User: The target is large ribosomal subunit protein uL22.

Target sequence: MTKLDTTAEVKAIARYVRMSPLKVRRVLDQIRGRSYREALIILEFMPYKACEPVLKVLRSAVANAEHNEGLEPADLVVSQAFADGGPSLRRFRPRAQGRAYQIRKPTCHITVAVAPALADN

Starting minibinder: PSLIEEFFEIIDESAEEFPGSEQAERKDVIRRKIEAYRENGLRDEEEFDRILAENKRVWEEELEELREAAANQ

The predicted pose of the binder on its target:
């Protein structure tokens, strides 16, 4: 278990992503606690569309850490990765009987935070 | 067969059996990414192989889930 400097933790959030939080969470669970490099490789090869928005948020968090705190991406570990449920989007579909019916499309908010690893000495 | 060849076999099998799935849509992206990693060199080949094996297992599990869903129709 890598020790992290949580005082240097930097995050990014993508809001109103048009995906189920459950589908996003299965991807986030795979990257939590991984180094930035490992997380990138994991996200590129998993079989889920949710990898695309998660990768974008991860890259944003790392860019924020590099730009704002001067941290090296190679030193960063994913310290937090979670999704909150957002509002459902309402859609109407025509039916064979001529009546429309309402369907709900889920949304979520994705948060990824990164922090530099502490040296063991 | 190499681990990369085994990985592509499961990806191709998933795409052929379930061509409308999100797994089938990911196939071309993943193939391009692996080719780029091979062309640009691997900093740690053992790390890459470990992660690839983990993802191969995820692909196998997803293919089985697709088959189970299809069998329940």
């Amino acid at each position: 278990m890598t020790k992290l400097d949580t005082t240097a933790e930097v995050k990014a959030i993508a809001r109103y992503v048009r995906m189920s939080p459950l589908k996003v969470r299965r991807v986030l669970d795979q990257i939590r606690g991984r180094s930035y490099r490992e997380a990138l490789i994991i996200l590129e090869f998993m079989p889920y569309k949710a990898c695309e928005p998660v990768l974008k948020v991860l890259r944003s968090a790392v860019a924020n850490a590099e730009h704002n705190e001067g941290l090296e991406p190679a030193d960063l570990v994913v310290s937090q990765a979670f999704a909150d449920g957002g509002p459902s989007l309402r859609r109407f579909r025509p039916r064979a009987q001529g009546r429309a019916y309402q369907i709900r499309k889920p949304t979520c908010h994705i948060t990824v935070a990164v922090a530099p690893a502490l040296a063991d000495n | 067969p190499s681990l990369i060849e085994e990985f592509f076999e499961i990806i191709d099998e998933s795409a052929e059996e379930f061509p409308g799935s999100e797994q089938a849509e990911r196939k071309d992206v993943i193939r391009r990414k692996i080719e780029a990693y091979r062309e640009n060199g691997l900093r740690d080949e053992e790390e890459f192989d470990r992660i690839l094996a983990e993802n191969k297992r995820v692909w196998e599990e997803e293919l089985e889930e697709l088959r189970e869903a299809a069998a329940n129709q």

Model: Every structure and binding outcome here is a computational prediction, and none comes from an assay.

User: Should I prioritize E25Y/E47N/F48K when choosing which binders to make?

Model: The starting binder has no reliable placement on the target, so its Glu25, Glu47 and Phe48 have no assignable partners. Deprioritize this mutant; predicted binding falls. It also lacks a clear placement, so contacts cannot explain the decline. The starting binder remains the parent sequence.

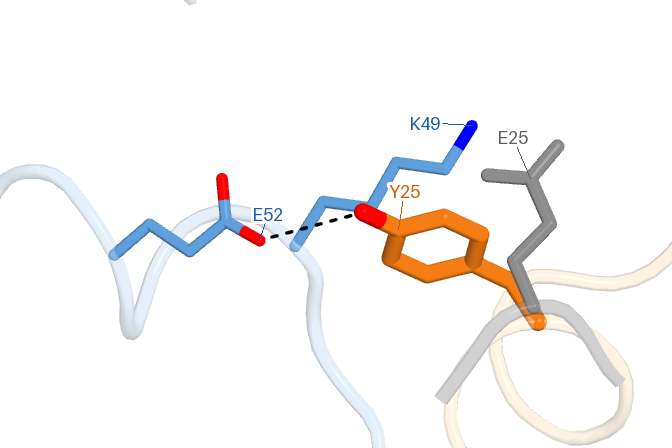
Binder mutation E25Y is shown with the old side chain in gray, the new one in orange, and target Lys49 and Glu52 in blue. In every panel, a dashed line is a polar contact in that particular model; the text follows the consensus of the predictions, so the two can differ.

User: Rate Q23A/L42V/E54H as positive, negative, or null for predicted affinity.

Model: Binder Gln23, Leu42 and Glu54 likewise have no defined contacts. Positive, most likely, and this becomes the parent sequence. The binder now docks, with Ala23 in helix 2 making a backbone-to-backbone hydrogen bond to target Pro47. His54 in helix 3 hydrogen-bonds to target Gln30 and rests against Ile42, while the binder's loop residue Val42 makes no lasting contact. Either helical mutation could help seat the binder, but neither is tested alone.

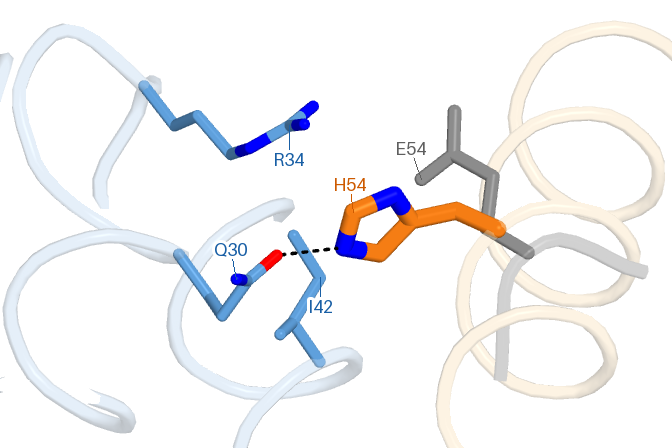
Binder mutation E54H is shown with target Gln30, Arg34 and Ile42.

User: Does R26D/E47Q/W59Y undermine what the parent sequence already does well?

Model: Binder Arg26 hydrogen-bonds to the target backbone at Leu43, Glu44 and Met46, and binder Glu47 pairs with target Arg37. Binder Trp59 bonds to the backbone of target Phe45 and covers Met46 and Pro47. Yes, it severely undermines predicted binding. No dependable docking remains, plausibly in part because aspartate cannot donate arginine's hydrogen bonds.

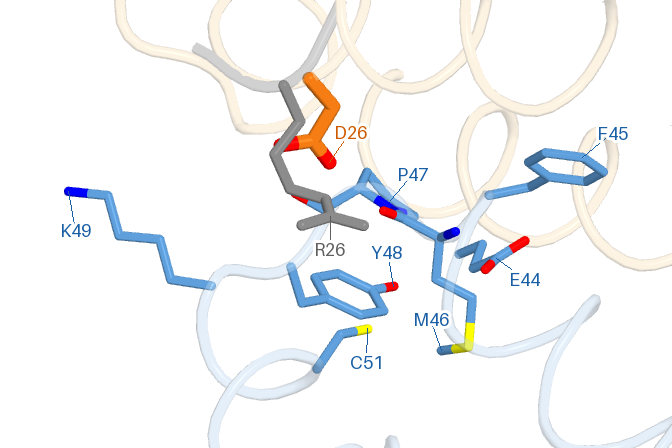
Binder mutation R26D is overlaid on the parent sequence's pose beside target Glu44, Met46 and Pro47.

User: I'm tempted to drop E22L/R43Q/R50H from the panel. Would that mean missing a better binder?

Model: Binder Glu22 leans on target Lys49. Binder Arg43 and Arg50 sit near the like charges of target Arg37 and Arg34, and Arg50 also pairs with target Glu38. No, drop it; predicted binding declines sharply. The binder loses its defined position, so any relief of repulsion apparently fails to offset the other changes.

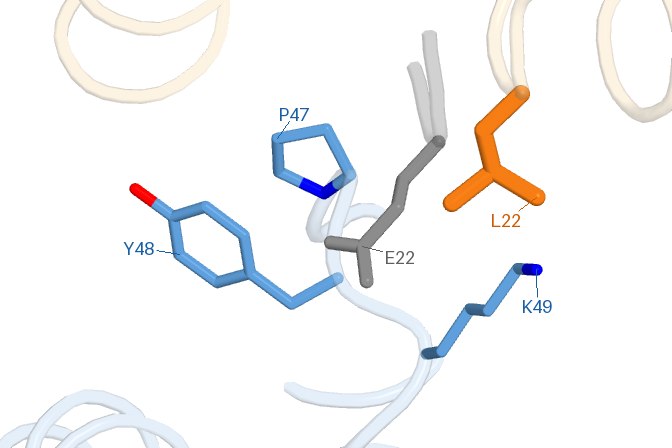
Binder mutation E22L is shown with target Pro47, Tyr48 and Lys49.

User: Give a verdict on F7M/K33A/N55Q: tighter, looser, or the same predicted binding?

Model: Binder Phe7 and Asn55 both touch target Phe45, and binder Lys33 lies against target Glu44. Much looser, in the prediction. The mutant has no settled binding mode, perhaps because it reshapes the surface around target Phe45 from two helices at once.

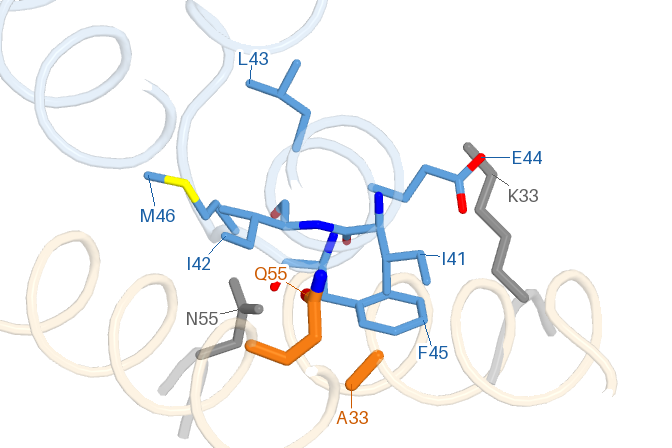
Binder mutations N55Q/K33A are overlaid on the parent sequence's pose near target Ile42, Glu44 and Phe45.

User: Does R31K deserve priority?

Model: Binder Arg31, in helix 2, has no consistent target partner. Yes, prioritize it; predicted binding rises greatly, and it joins the parent sequence. Lys31 has no partner either. Elsewhere, binder Tyr37 gains contact with target Ile41, and binder Arg26 loses its bonds to the backbone of target Leu43 and Glu44. The benefit may be indirect, as these contacts do not explain its size.

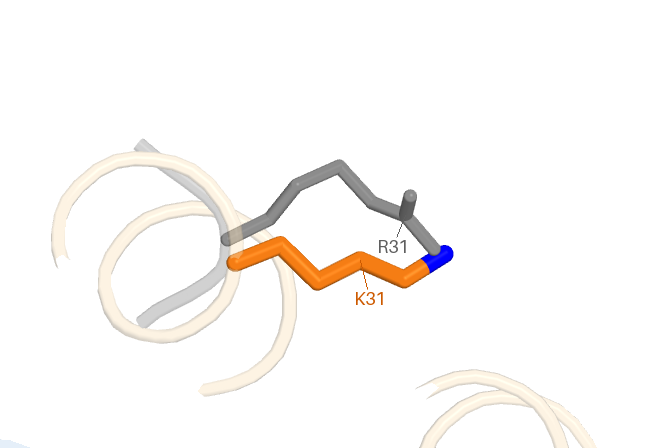
Binder mutation R31K is shown with no target residue close enough to draw.

User: Is I34N/R43K/I51A positive, negative, or null?

Model: Binder Ile34 touches target Phe45, binder Arg43 grazes target Arg37, and binder Ile51 nestles against target Glu38, Ile41 and Ile42. Strongly negative for predicted affinity. No clear docking survives, and a likely cause is the hydrophobic surface lost when one isoleucine becomes polar and the other shrinks.

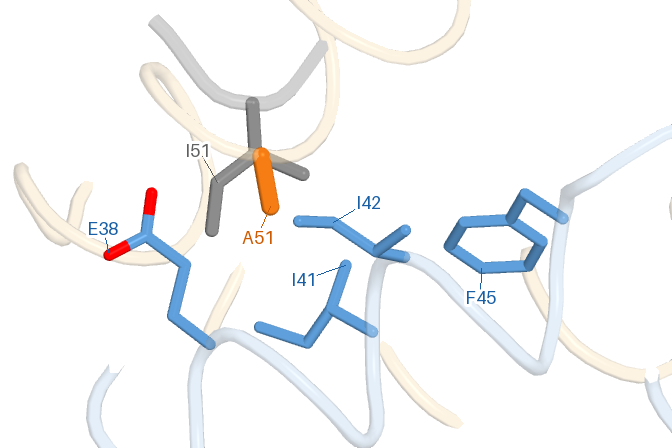
Binder mutation I51A is shown with target Glu38, Ile41, Ile42 and Phe45.

User: Would A23L/E25A/Y37L undercut the parent sequence?

Model: Binder Ala23 brushes target Pro47, and binder Glu25 forms a salt bridge with target Lys49. Binder Tyr37 lies against target Ile41 and Phase45 and hydrogen-bonds to Glu44. Yes, it badly undercuts modelled binding, leaving the binder's position uncertain. Leucine lacks tyrosine's ring and hydroxyl, and at position 23 it may crowd a close approach to the target.

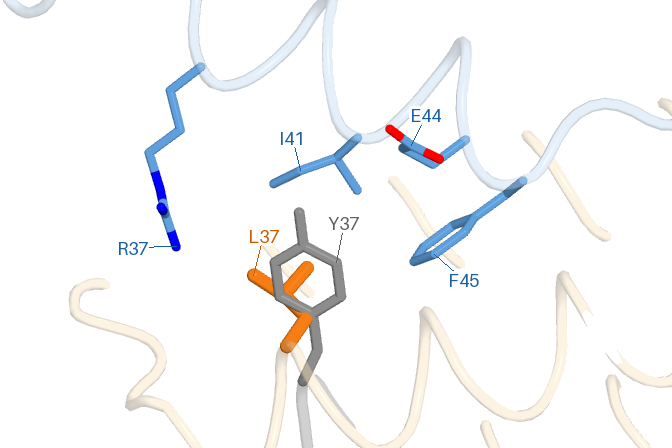
Binder mutation Y37L is shown with target Arg37, Ile41, Glu44 and Phase45.

User: If I leave out E25Q, am I missing a better binder?

Model: Binder Glu25 supplies the salt bridge to target Lys49. No, the mutant is predicted to bind about the same, and the parent sequence stays. Gln25 makes no persistent target contact, which suggests that this charge pair adds little.

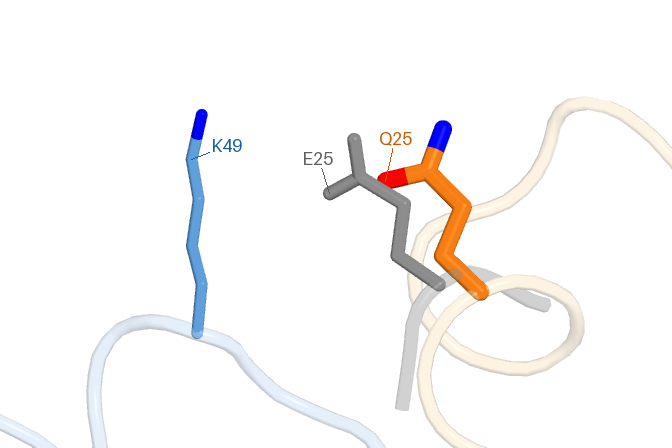
Binder mutation E25Q is shown with target Lys49.

User: What is the verdict on E22N/R50K/H54F: tighter, looser, or the same?

Model: Binder Glu22 touches target Lys49, binder Arg50 pairs with target Glu38, and binder His54 meets target Gln30 and Ile42. Computed binding is far looser. Asn22 keeps its contact, but Lys50 disengages and binder Glu25 loses its salt bridge. Phe54 touches Gln30 but cannot hydrogen-bond to it, which may contribute to the loss. Binder Arg26 regains its bonds to the backbone of target Leu43 and Glu44 without rescuing the mutant.

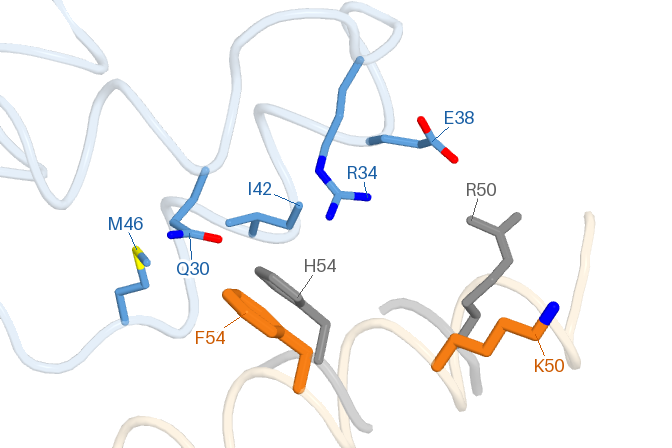
Binder mutations H54F/R50K are shown with target Gln30, Glu38 and Ile42.

User: Should F7W/L52A/E62V be high on my list?

Model: Binder Phe7 now only skims target Phe45, while binder Leu52 sits against it. Binder Glu62 forms a salt bridge with the target's Arg26 and touches Pro47 and Tyr48. No, deprioritize it; predicted binding falls steeply. Trp7 meets Phe45, but Ala52 no longer does, and Val62 keeps only the packing. Binder Arg26 and Tyr37 also lose hydrogen bonds, so several losses probably add up.

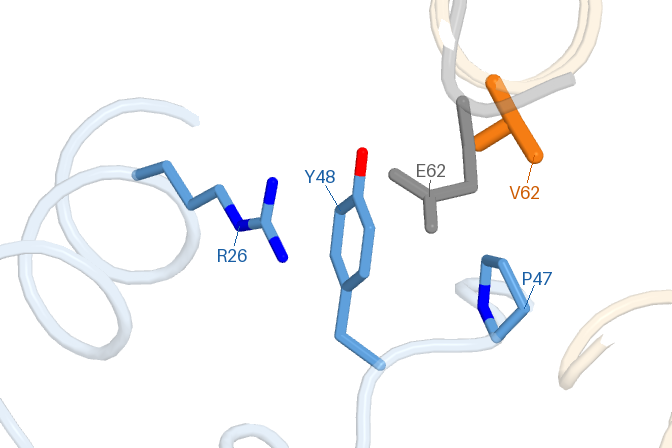
Binder mutation E62V is shown with target Arg26, Pro47 and Tyr48.

User: How would you rate E62V alone?

Model: Binder Glu62, in helix 3, combines that salt bridge with packing against target Pro47 and Tyr48. Negative for predicted affinity, most likely, though less so than the triple mutant. Val62 still touches both rings but cannot pair with target Arg26, suggesting that the negative charge matters here.

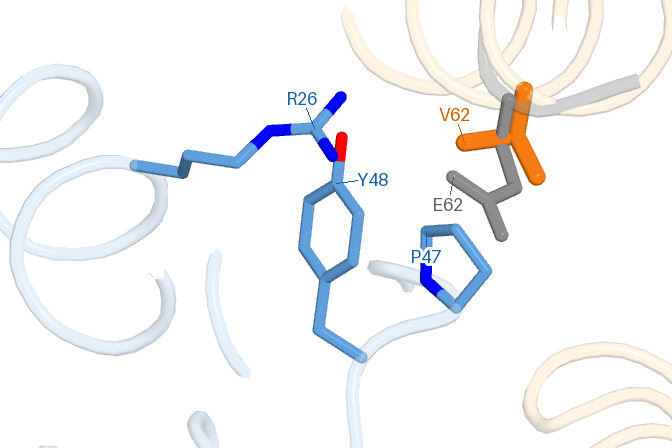
The single binder mutation E62V is shown beside target Arg26, Pro47 and Tyr48.

User: Does E22F/R50I/E62W undermine the parent sequence's strengths?

Model: Binder Glu22 contacts target Lys49, while binder Arg50 and Glu62 pair with target Glu38 and Arg26. Yes, predicted binding suffers greatly. Phe22 spreads across target Pro47, Tyr48, Lys49, Cys51 and Glu52, and Trp62 retains its packing, but both charge pairs vanish. Binder Glu25 loses its salt bridge, and binder Arg26 releases target Met46 and Pro47. Added hydrophobic contact seems a poor substitute for these interactions.

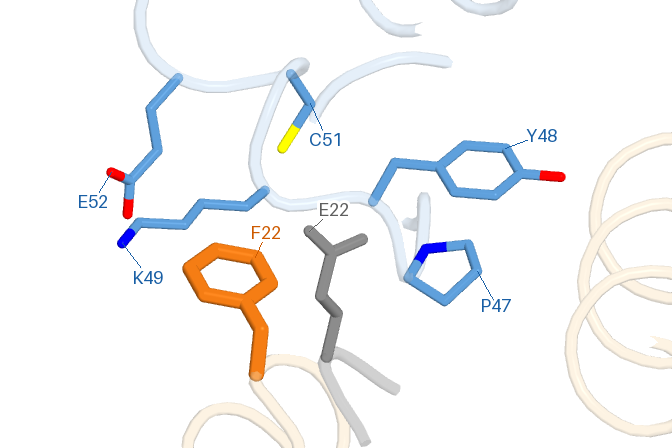
Binder mutation E22F is shown with target Pro47, Tyr48, Lys49, Cys51 and Glu52.

User: Would dropping E22R/R26L/E62N cost me a better binder?

Model: Binder Glu22 and Glu62 engage target Lys49 and Arg26, respectively. The binder's own Arg26 bonds to the backbone of target Met46 and lies along Pro47 and Tyr48. No, drop it; expected binding declines markedly. Arg22 still touches Lys49, now a like charge, Leu26 keeps only Pro47, and Asn62 packs without a salt bridge. The lost polar contacts probably contribute, and binder Val58 also slips off Pro47.

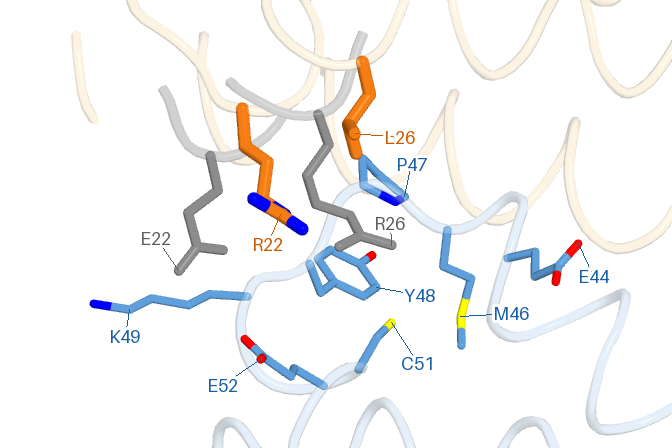
Binder mutations R26L/E22R are shown with target Met46, Pro47, Tyr48 and Lys49.

User: Is R26K/Y37G/I51V expected to be tighter, looser, or the same?

Model: Binder Arg26 holds the backbone of target Met46, while binder Tyr37 and Ile51 together cover target Ile41, Ile42 and Phase45. Far looser, by prediction, with no credible docking. Glycine removes the aromatic ring and may destabilize helix 2, while lysine and valine have less reach than the residues they replace. The individual effects cannot be separated.

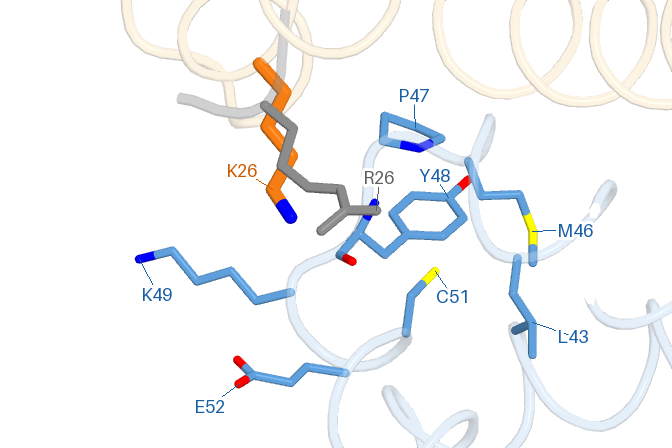
Binder mutation R26K is shown with target Leu43, Met46, Pro47 and Tyr48.

User: Should I prioritize K33R/I34Y/N55F?

Model: Binder Lys33 rests on target Glu44, and binder Ile34 and Asn55 on target Phe45. No, deprioritize it; modelled binding drops a long way. Arg33 adds a bond to the Glu44 backbone, both new rings touch Phase45, and Phe55 reaches target Met46. However, binder Tyr37 leaves target Ile41 and binder Arg50 loses its salt bridge, so the extra bulk may distort the fit.

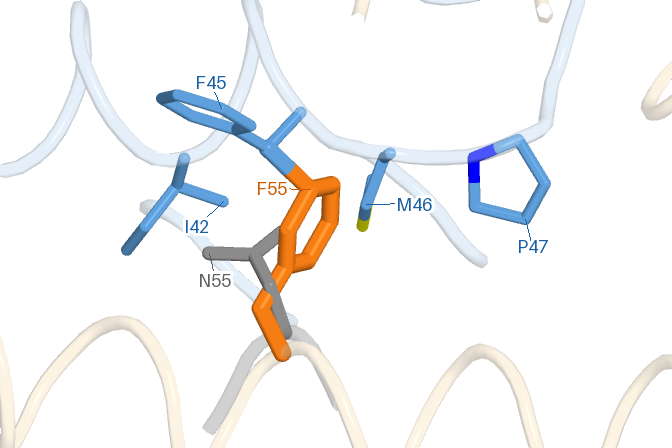
Binder mutation N55F is shown with target Ile42, Phe45, Met46 and Pro47.

User: Rate I30V/E35R/V58I as positive, negative, or null.

Model: Binder Ile30 touches target Phe45, binder Glu35 has no regular partner, and binder Val58 meets target Pro47 and Tyr48. Positive for predicted affinity, most likely, and all three mutations enter the parent sequence. Val30 retains Phe45, Arg35 stays unengaged, and the larger Ile58 also reaches target Gln30. Binder Arg26 adds target Cys51 and the Glu44 backbone, and binder Asn55 adds target Ile42. A snugger fit may outweigh the loss of binder Arg50's salt bridge, though no single mutation can take the credit.

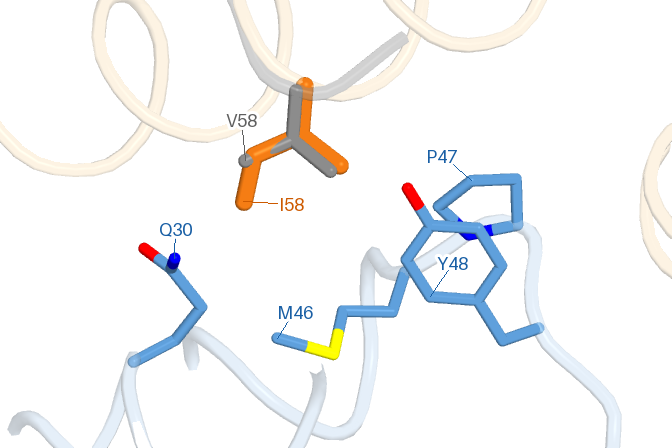
Binder mutation V58I is shown with target Gln30, Met46, Pro47 and Tyr48.

User: Does E22I/E25Y/R26E undermine what the parent sequence does well?

Model: Binder Glu22 and Glu25 engage target Lys49. Binder Arg26 bonds to the target backbone at Glu44 and Met46 and pairs with Glu52. Yes, it heavily undermines predicted binding, and the binder can no longer be placed reliably. One likely factor is the charge reversal at position 26, which would set a carboxylate against backbone carbonyls and target Glu52.

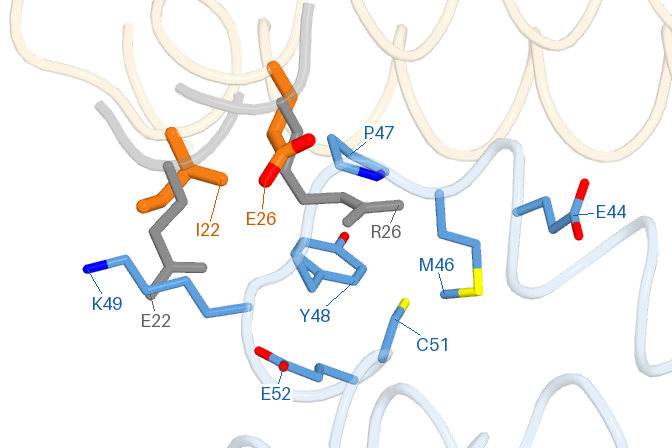
Binder mutations R26E/E22I are shown with target Glu44, Met46, Lys49 and Glu52.

User: Which design comes out best overall?

Model: The one carrying Q23A/I30V/R31K/E35R/L42V/E54H/V58I, which has a well-defined modelled interface and is predicted to bind far better than the starting binder.

Final sequence: PSLIEEFFEIIDESAEEFPGSEAAERKDVVKRKIRAYRENGVRDEEEFDRILAHNKRIWEEELEELREAAANQ

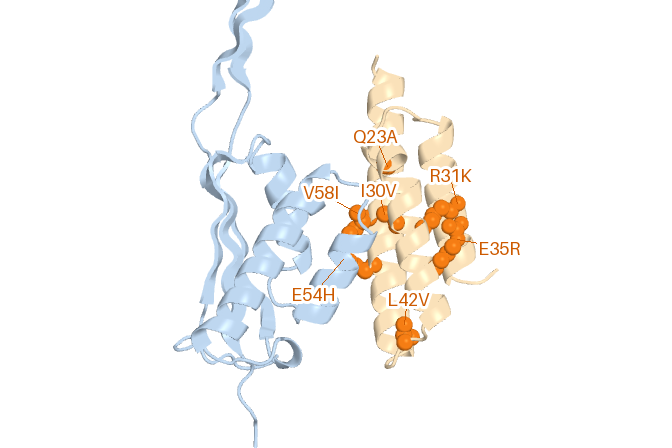
The whole final complex shows the target in pale blue and the binder in pale orange, with side chains that differ from the start as orange spheres.

User: What does this target want from a binder?

Model: The predictions favor a fitted hydrophobic surface over target Ile41, Ile42 and Phe45, supplied by binder Val30, Ile34, Tyr37, Phe48, Ile51 and Leu52. Beside it, binder Ile58, Trp59 and a small Ala23 surround target Pro47.

They also favor hydrogen-bonding side chains that reach the target backbone, namely binder Arg26, Asn55 and Trp59. Binder His54 offers a polar partner for target Gln30, and an acidic residue at binder position 62 suits target Arg26. Lysine is preferred over arginine at binder position 31, although it makes no direct contact. The evidence is cleanest at positions 31 and 62, where single mutations isolate the effect, while the charge at binder position 25 appears dispensable.

The predictions disfavor combinations that replace binder Arg26, strip away hydrophobic packing, crowd target Phe45 with extra rings, or trade polar contacts for bulk.